Mutations of a nanobody against the metallochaperone ArsD

The nanobody covers a mostly helical surface, with short flanking loops, on ArsD, an arsenite efflux transporter metallochaperone from Bacillaceae. A few aliphatic side chains lie there among polar and charged ones. All structures described here are computed predictions, and each outcome is a calculated assessment of the interface rather than a measurement.

Target sequence: MKIDIFDPAMCCATGVCGPSVDPVLTRVANTIFLLEKRGIDIHRYNLTNDTEAFISNTTIQKLLDEKGSDALPATIVDGELVKEGTYPTNEEFARWSNVNEKDLIVETPSSKTTGIDLNSLKK

Starting nanobody: QLQLVESGGGLVQAGGSLRLSCTASGSTRIMGWFRQGPGKEREFVASIFAYLGGTYYVDSVKGRFTISRDNAKNTLYLQMNSLKSEDTAVYYCAAVPADSYDGEFHWGKGTRVTVSS

Residues are numbered sequentially along each chain, not by an antibody scheme. Each round mutates the baseline, the best nanobody design up to that point, and is compared with it.

1. Arginine is put in place of Tyr51, which lies against target Asp65 and Glu66 and makes a backbone hydrogen bond to Asp65. The variant ranks far higher and becomes the baseline. Arg51 makes the same contacts, so these do not explain the gain, but a positive charge plausibly suits the two acidic neighbours.

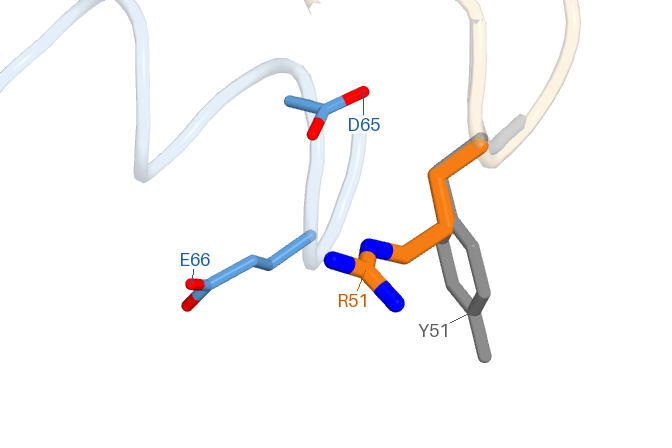
Arginine (orange) in place of Tyr51 (gray), with target Asp65 and Glu66 (blue). The close-ups each come from a single predicted structure, whose polar contacts are dashed; some don't hold up in repeat predictions, and the text doesn't count them.

2. Threonine is tried in place of Gly103, whose backbone hydrogen-bonds to target Gln61. This design ranks far lower, and glycine stays. No reliable binding pose is predicted, perhaps because a branched side chain cannot fit where the backbone approaches the target so closely.

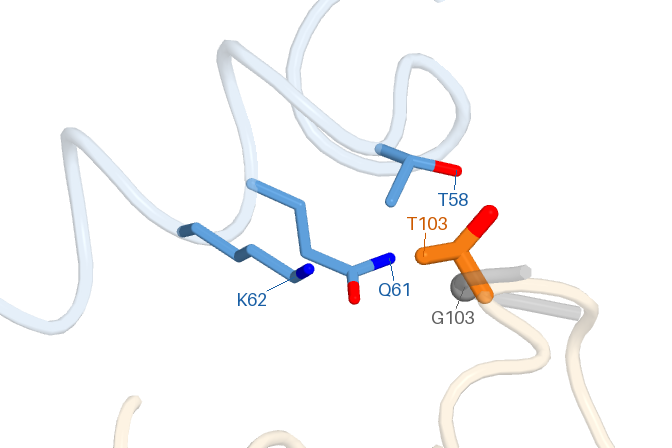
Threonine in place of Gly103, overlaid on the baseline pose, with target Thr58, Gln61 and Lys62.

3. This round combines lysine in place of Phe49 with asparagine in place of Phe105. Both rings touch target Ile55, and Phe49 also meets target Gln61, Leu64 and Asp65. The pair ranks far lower and is dropped. The complex cannot be modelled with confidence; loss of hydrophobic cover over Ile55 is a likely cause, though the two effects are not separated.

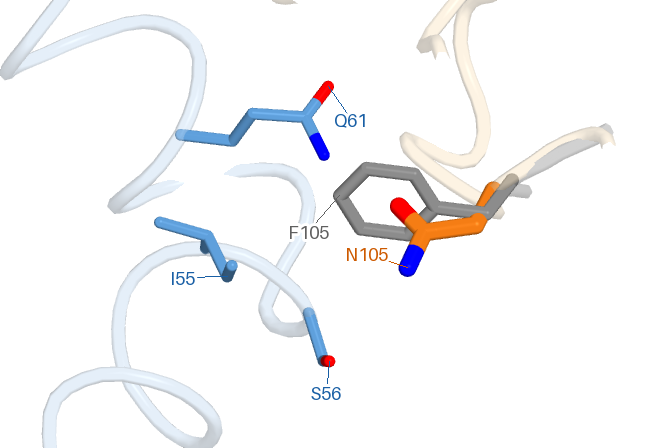
Asparagine in place of Phe105, overlaid on the baseline pose, with target Ile55, Ser56 and Gln61.

4. Tyrosine stands in place of Phe49, the ring resting on target Ile55, Gln61, Leu64 and Asp65. Ranking far lower, the variant is set aside. Its placement on the target is uncertain. Since only a hydroxyl is added, the site probably lacks the room or the partner for a polar group.

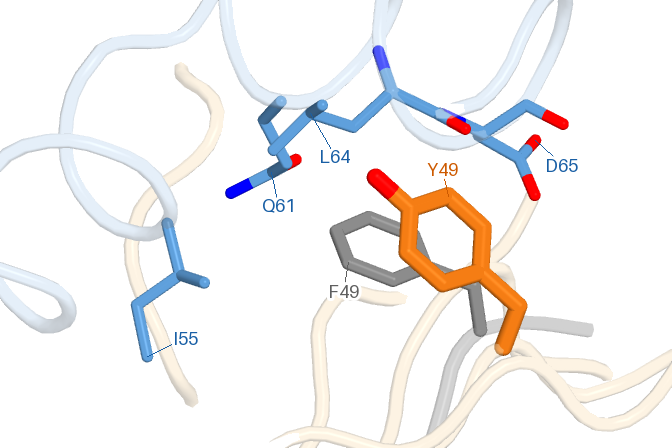
Tyrosine in place of Phe49, overlaid on the baseline pose, with target Ile55, Gln61, Leu64 and Asp65.

5. Glycine in place of Arg29 accompanies glutamine in place of Arg51. Arg29 hydrogen-bonds to target Gln61 and lies along Gln61, Lys62 and Asp65, while Arg51 contacts target Asp65 and Glu66. The result ranks far lower, so both arginines remain. No dependable pose emerges. Removing two positive charges near Asp65 may be responsible, but neither mutation can be singled out.

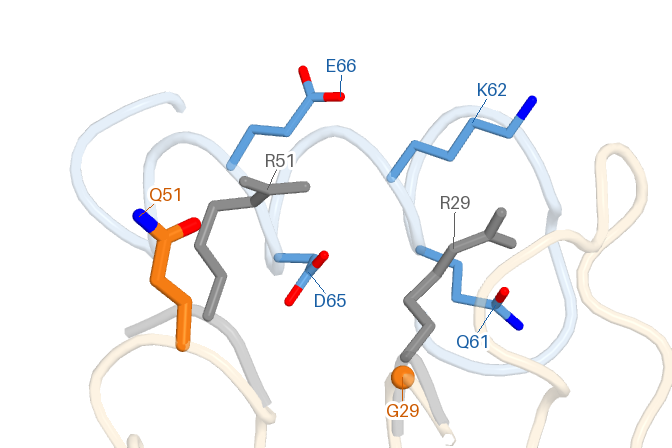
Glycine in place of Arg29 and glutamine in place of Arg51, overlaid on the baseline pose, with target Gln61, Lys62, Asp65 and Glu66.

6. Leucine goes in place of Ser47, which only grazes target Ile55. The mutation ranks far lower and is not kept. Leu47 does settle against Ile55, but binder Arg29 loses its packing against target Gln61 and Lys62. The added bulk may shift the nanobody, gaining one contact at the expense of others.

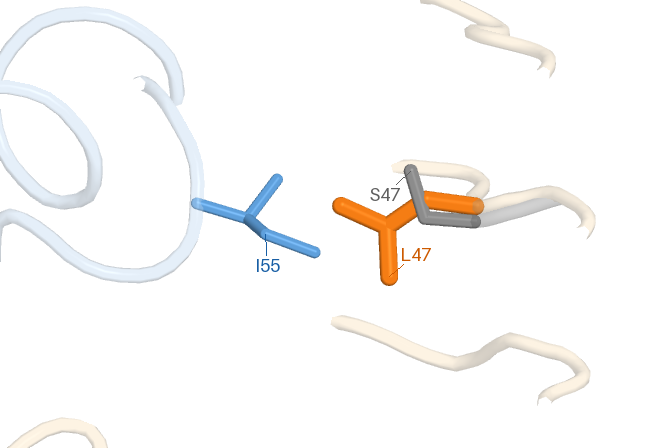
Leucine in place of Ser47, with target Ile55.

7. Lysine is put in place of Arg51, which sits against target Asp65 and Glu66. The two designs rank about equally, and the baseline keeps arginine. Lys51 retains the backbone hydrogen bond and packing with Asp65, though not the packing with Glu66. Positive charge therefore seems to matter more here than exact shape.

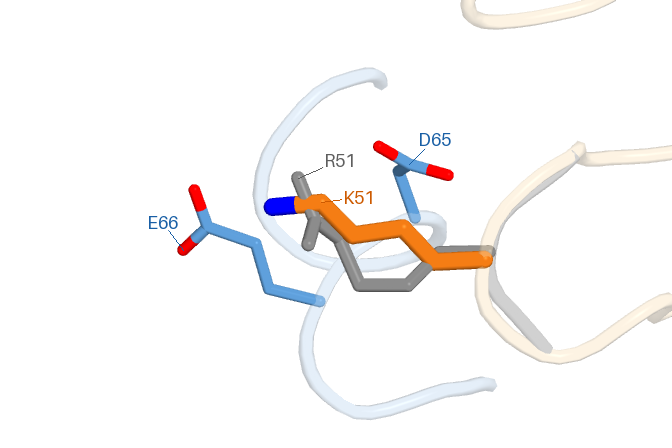
Lysine in place of Arg51, with target Asp65 and Glu66.

8. Threonine in place of Leu52 is paired with leucine in place of Phe105. The original residues touch target Lys67 and Ile55, respectively. Together the mutations rank far lower, and neither is retained. The prediction gives no trustworthy pose. A smaller side chain over Ile55 could contribute, as could a β-branched residue in the loop at position 52.

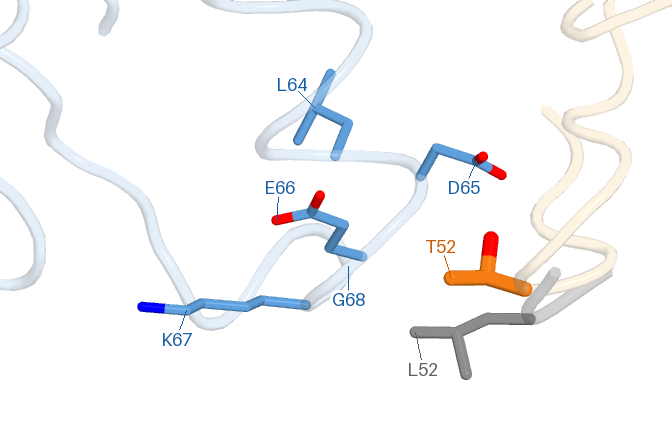
Threonine in place of Leu52, with target Leu64 through Gly68.

9. Tryptophan is tried in place of Arg29, which hydrogen-bonds to target Gln61 and touches Asp65 and the similarly charged Lys62. It ranks far lower, leaving the baseline unchanged. The variant has no well-defined position on the target. A rigid ring presumably cannot reproduce the reach and polar contacts of arginine, even though it removes the charge beside Lys62.

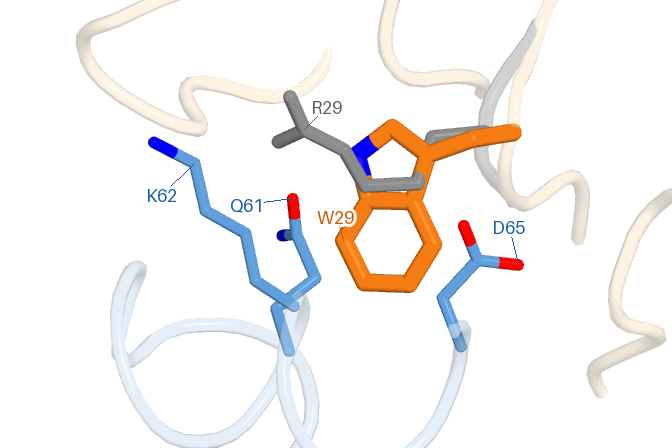
Tryptophan in place of Arg29, overlaid on the baseline pose, with target Gln61, Lys62 and Asp65.

10. This round has glutamine in place of Arg29 and leucine in place of Gly103, changing two hydrogen-bond partners of target Gln61. The design ranks far lower and is discarded. Its pose is unresolved. Crowding at position 103 would agree with round 2, although loss of the arginine may also count.

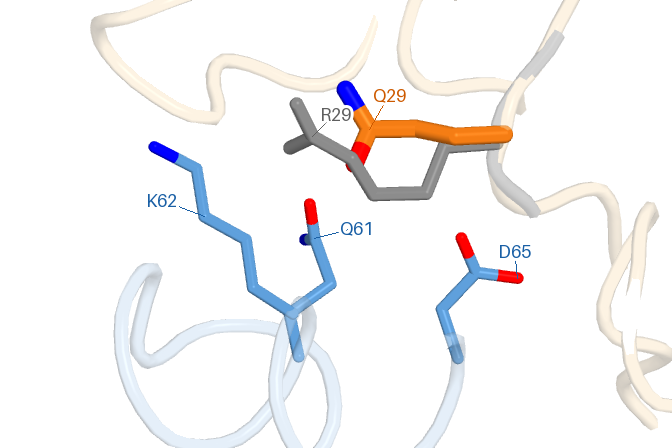
Glutamine in place of Arg29, overlaid on the baseline pose, with target Gln61, Lys62 and Asp65.

11. Serine goes in place of Val96, which rests against target Gln61. The variant ranks far lower, so valine stays. No convincing complex is predicted, which suggests that the nonpolar bulk of valine helps seat the nanobody around Gln61.

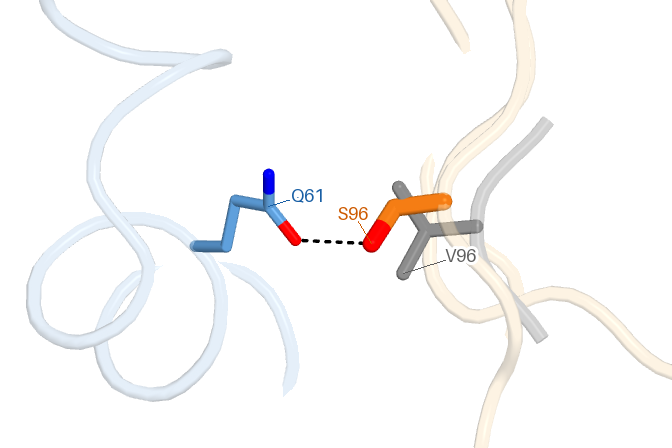
Serine in place of Val96, with target Gln61.

12. Glutamate is put in place of Gly54, which has no consistent contact with the target. This design ranks higher and is carried forward. Glu54 lies against target Gly68 and hydrogen-bonds to both the backbone and side chain of Ser69. The carboxylate appears to add an anchor at the edge of the site.

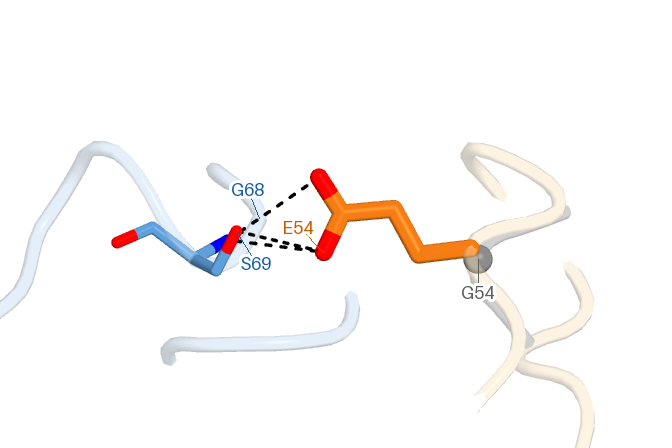
Glutamate in place of Gly54, with target Gly68 and Ser69.

13. With Glu54 now present, serine is again tried in place of Val96, the neighbour of target Gln61. It ranks lower and is not adopted. Ser96 forms a hydrogen bond to Gln61, which apparently does not repay the lost packing. The penalty is milder than in round 11, possibly because Glu54 helps hold the pose.

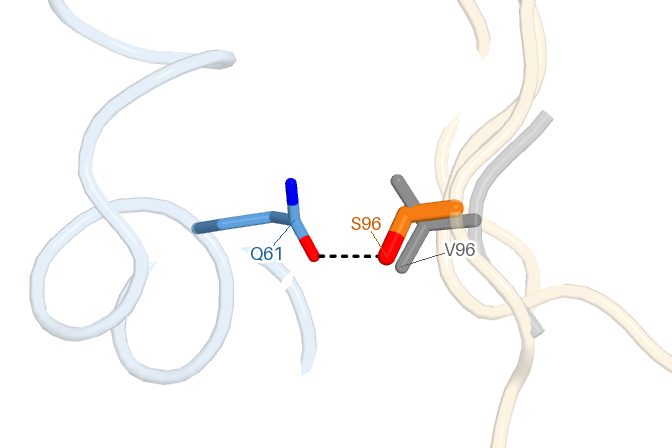
Serine in place of Val96, with target Gln61.

14. Lysine stands in place of Arg29, which bonds to target Gln61 and runs past Lys62 and Asp65. The mutation ranks lower, and arginine is retained. Lys29 only brushes Gln61 and Asp65. Packing is also lost between binder Ile30 and target Ile55, and between binder Arg51 and target Asp65. Charge alone seems insufficient here without the hydrogen-bonding guanidinium group.

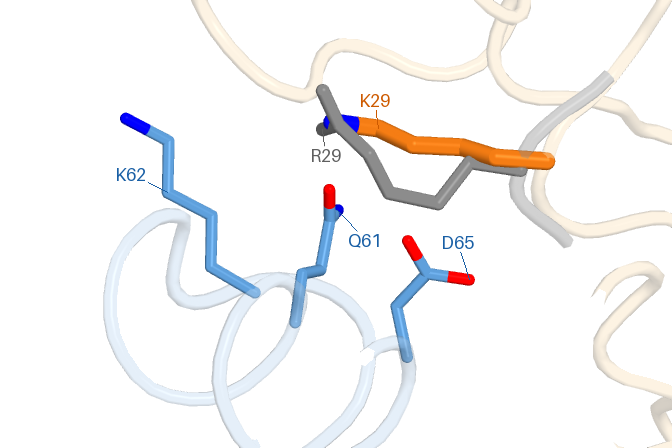
Lysine in place of Arg29, with target Gln61, Lys62 and Asp65.

15. Serines go in place of both Ala50, which scarcely reaches target Asp65, and Leu52, which leans on target Lys67. The pair ranks higher and joins the baseline. Ser50 makes a backbone hydrogen bond to Asp65. Ser52 bonds to the backbone of target Leu64, lies against Asp65 and shares a backbone-to-backbone hydrogen bond with it. Elsewhere, binder Glu54 gains packing with target Ser69, while binder Phe34 loses it with target Glu52. The added hydrogen bonds probably explain the gain, which cannot be assigned to either serine alone.

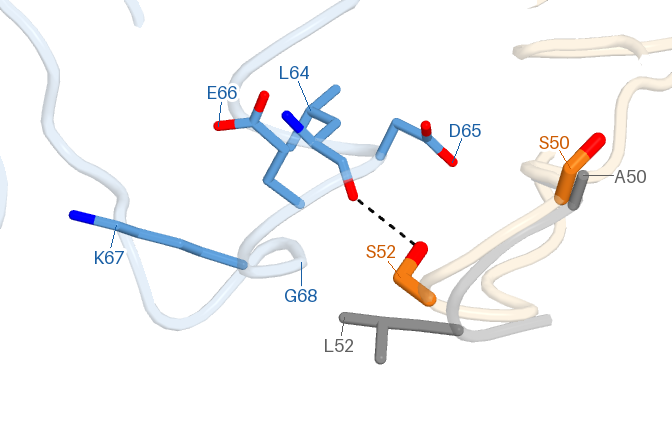
Serines in place of Ala50 and Leu52, with target Leu64 through Gly68.

16. Asparagine in place of Arg29 is combined with leucine in place of Gly103; both original residues hydrogen-bond to target Gln61. The combination ranks far lower and is dropped. As in round 10, the nanobody cannot be placed reliably, suggesting that the newer contacts do not offset disruption around Gln61.

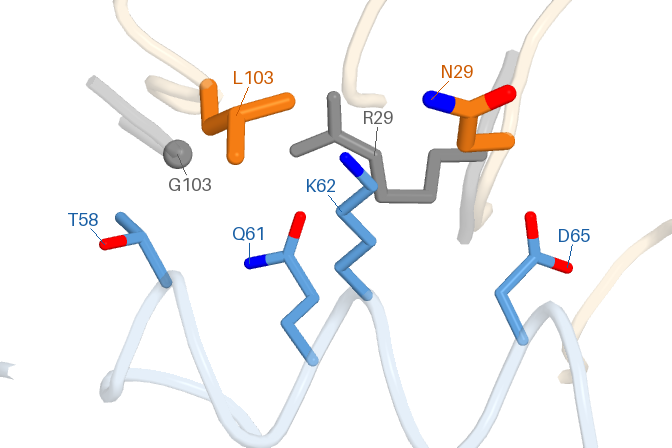
Asparagine in place of Arg29 and leucine in place of Gly103, with target Thr58, Gln61, Lys62 and Asp65.

17. Lysine is tried again in place of Arg29, which still contacts target Gln61, Lys62 and Asp65. The variant ranks lower, and the baseline stands. Lys29 rests on Asp65 but lacks the hydrogen bond to Gln61. Binder Phe34 regains contact with target Glu52, while binder Ile30 loses its packing with target Ile55. The result again points to a specific role for the guanidinium group.

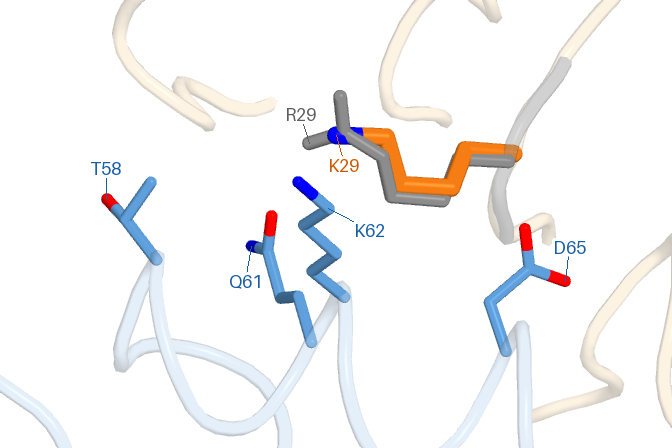
Lysine in place of Arg29, with target Thr58, Gln61, Lys62 and Asp65.

The best design overall is that of round 15, with serine in place of Ala50, arginine in place of Tyr51, serine in place of Leu52 and glutamate in place of Gly54. It ranks far higher than the start. Its interface is predicted with confidence and includes a salt bridge between binder Arg51 and target Glu66.

Final nanobody: QLQLVESGGGLVQAGGSLRLSCTASGSTRIMGWFRQGPGKEREFVASIFSRSGETYYVDSVKGRFTISRDNAKNTLYLQMNSLKSEDTAVYYCAAVPADSYDGEFHWGKGTRVTVSS

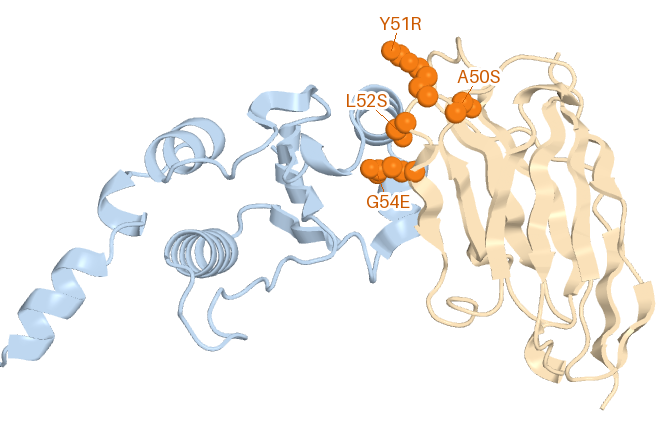
The final complex, with the target pale blue, the nanobody pale orange and the side chains that differ from the start as orange spheres.

The predictions favor a binder that covers target Ile55 with nonpolar groups and closely surrounds target Gln61. Binder Phe44, Phe49, Phe105 and Ile30 supply the cover, although only Phe49 is mutated on its own. Around Gln61, the preferred binder residues are arginine at 29 for its hydrogen bond and reach, valine at 96 for packing, and glycine at 103 for a close backbone approach. Along target Leu64 to Ser69, polar chemistry is favored: arginine or lysine at binder position 51, serines together at 50 and 52, and glutamate at 54. The changes to avoid, by these predictions, are added bulk at binder positions 47 and 103, a hydroxyl at 49 or 96, and replacement of Arg29, even by lysine. Phe105 is best left in place too, though that evidence comes only from paired mutations.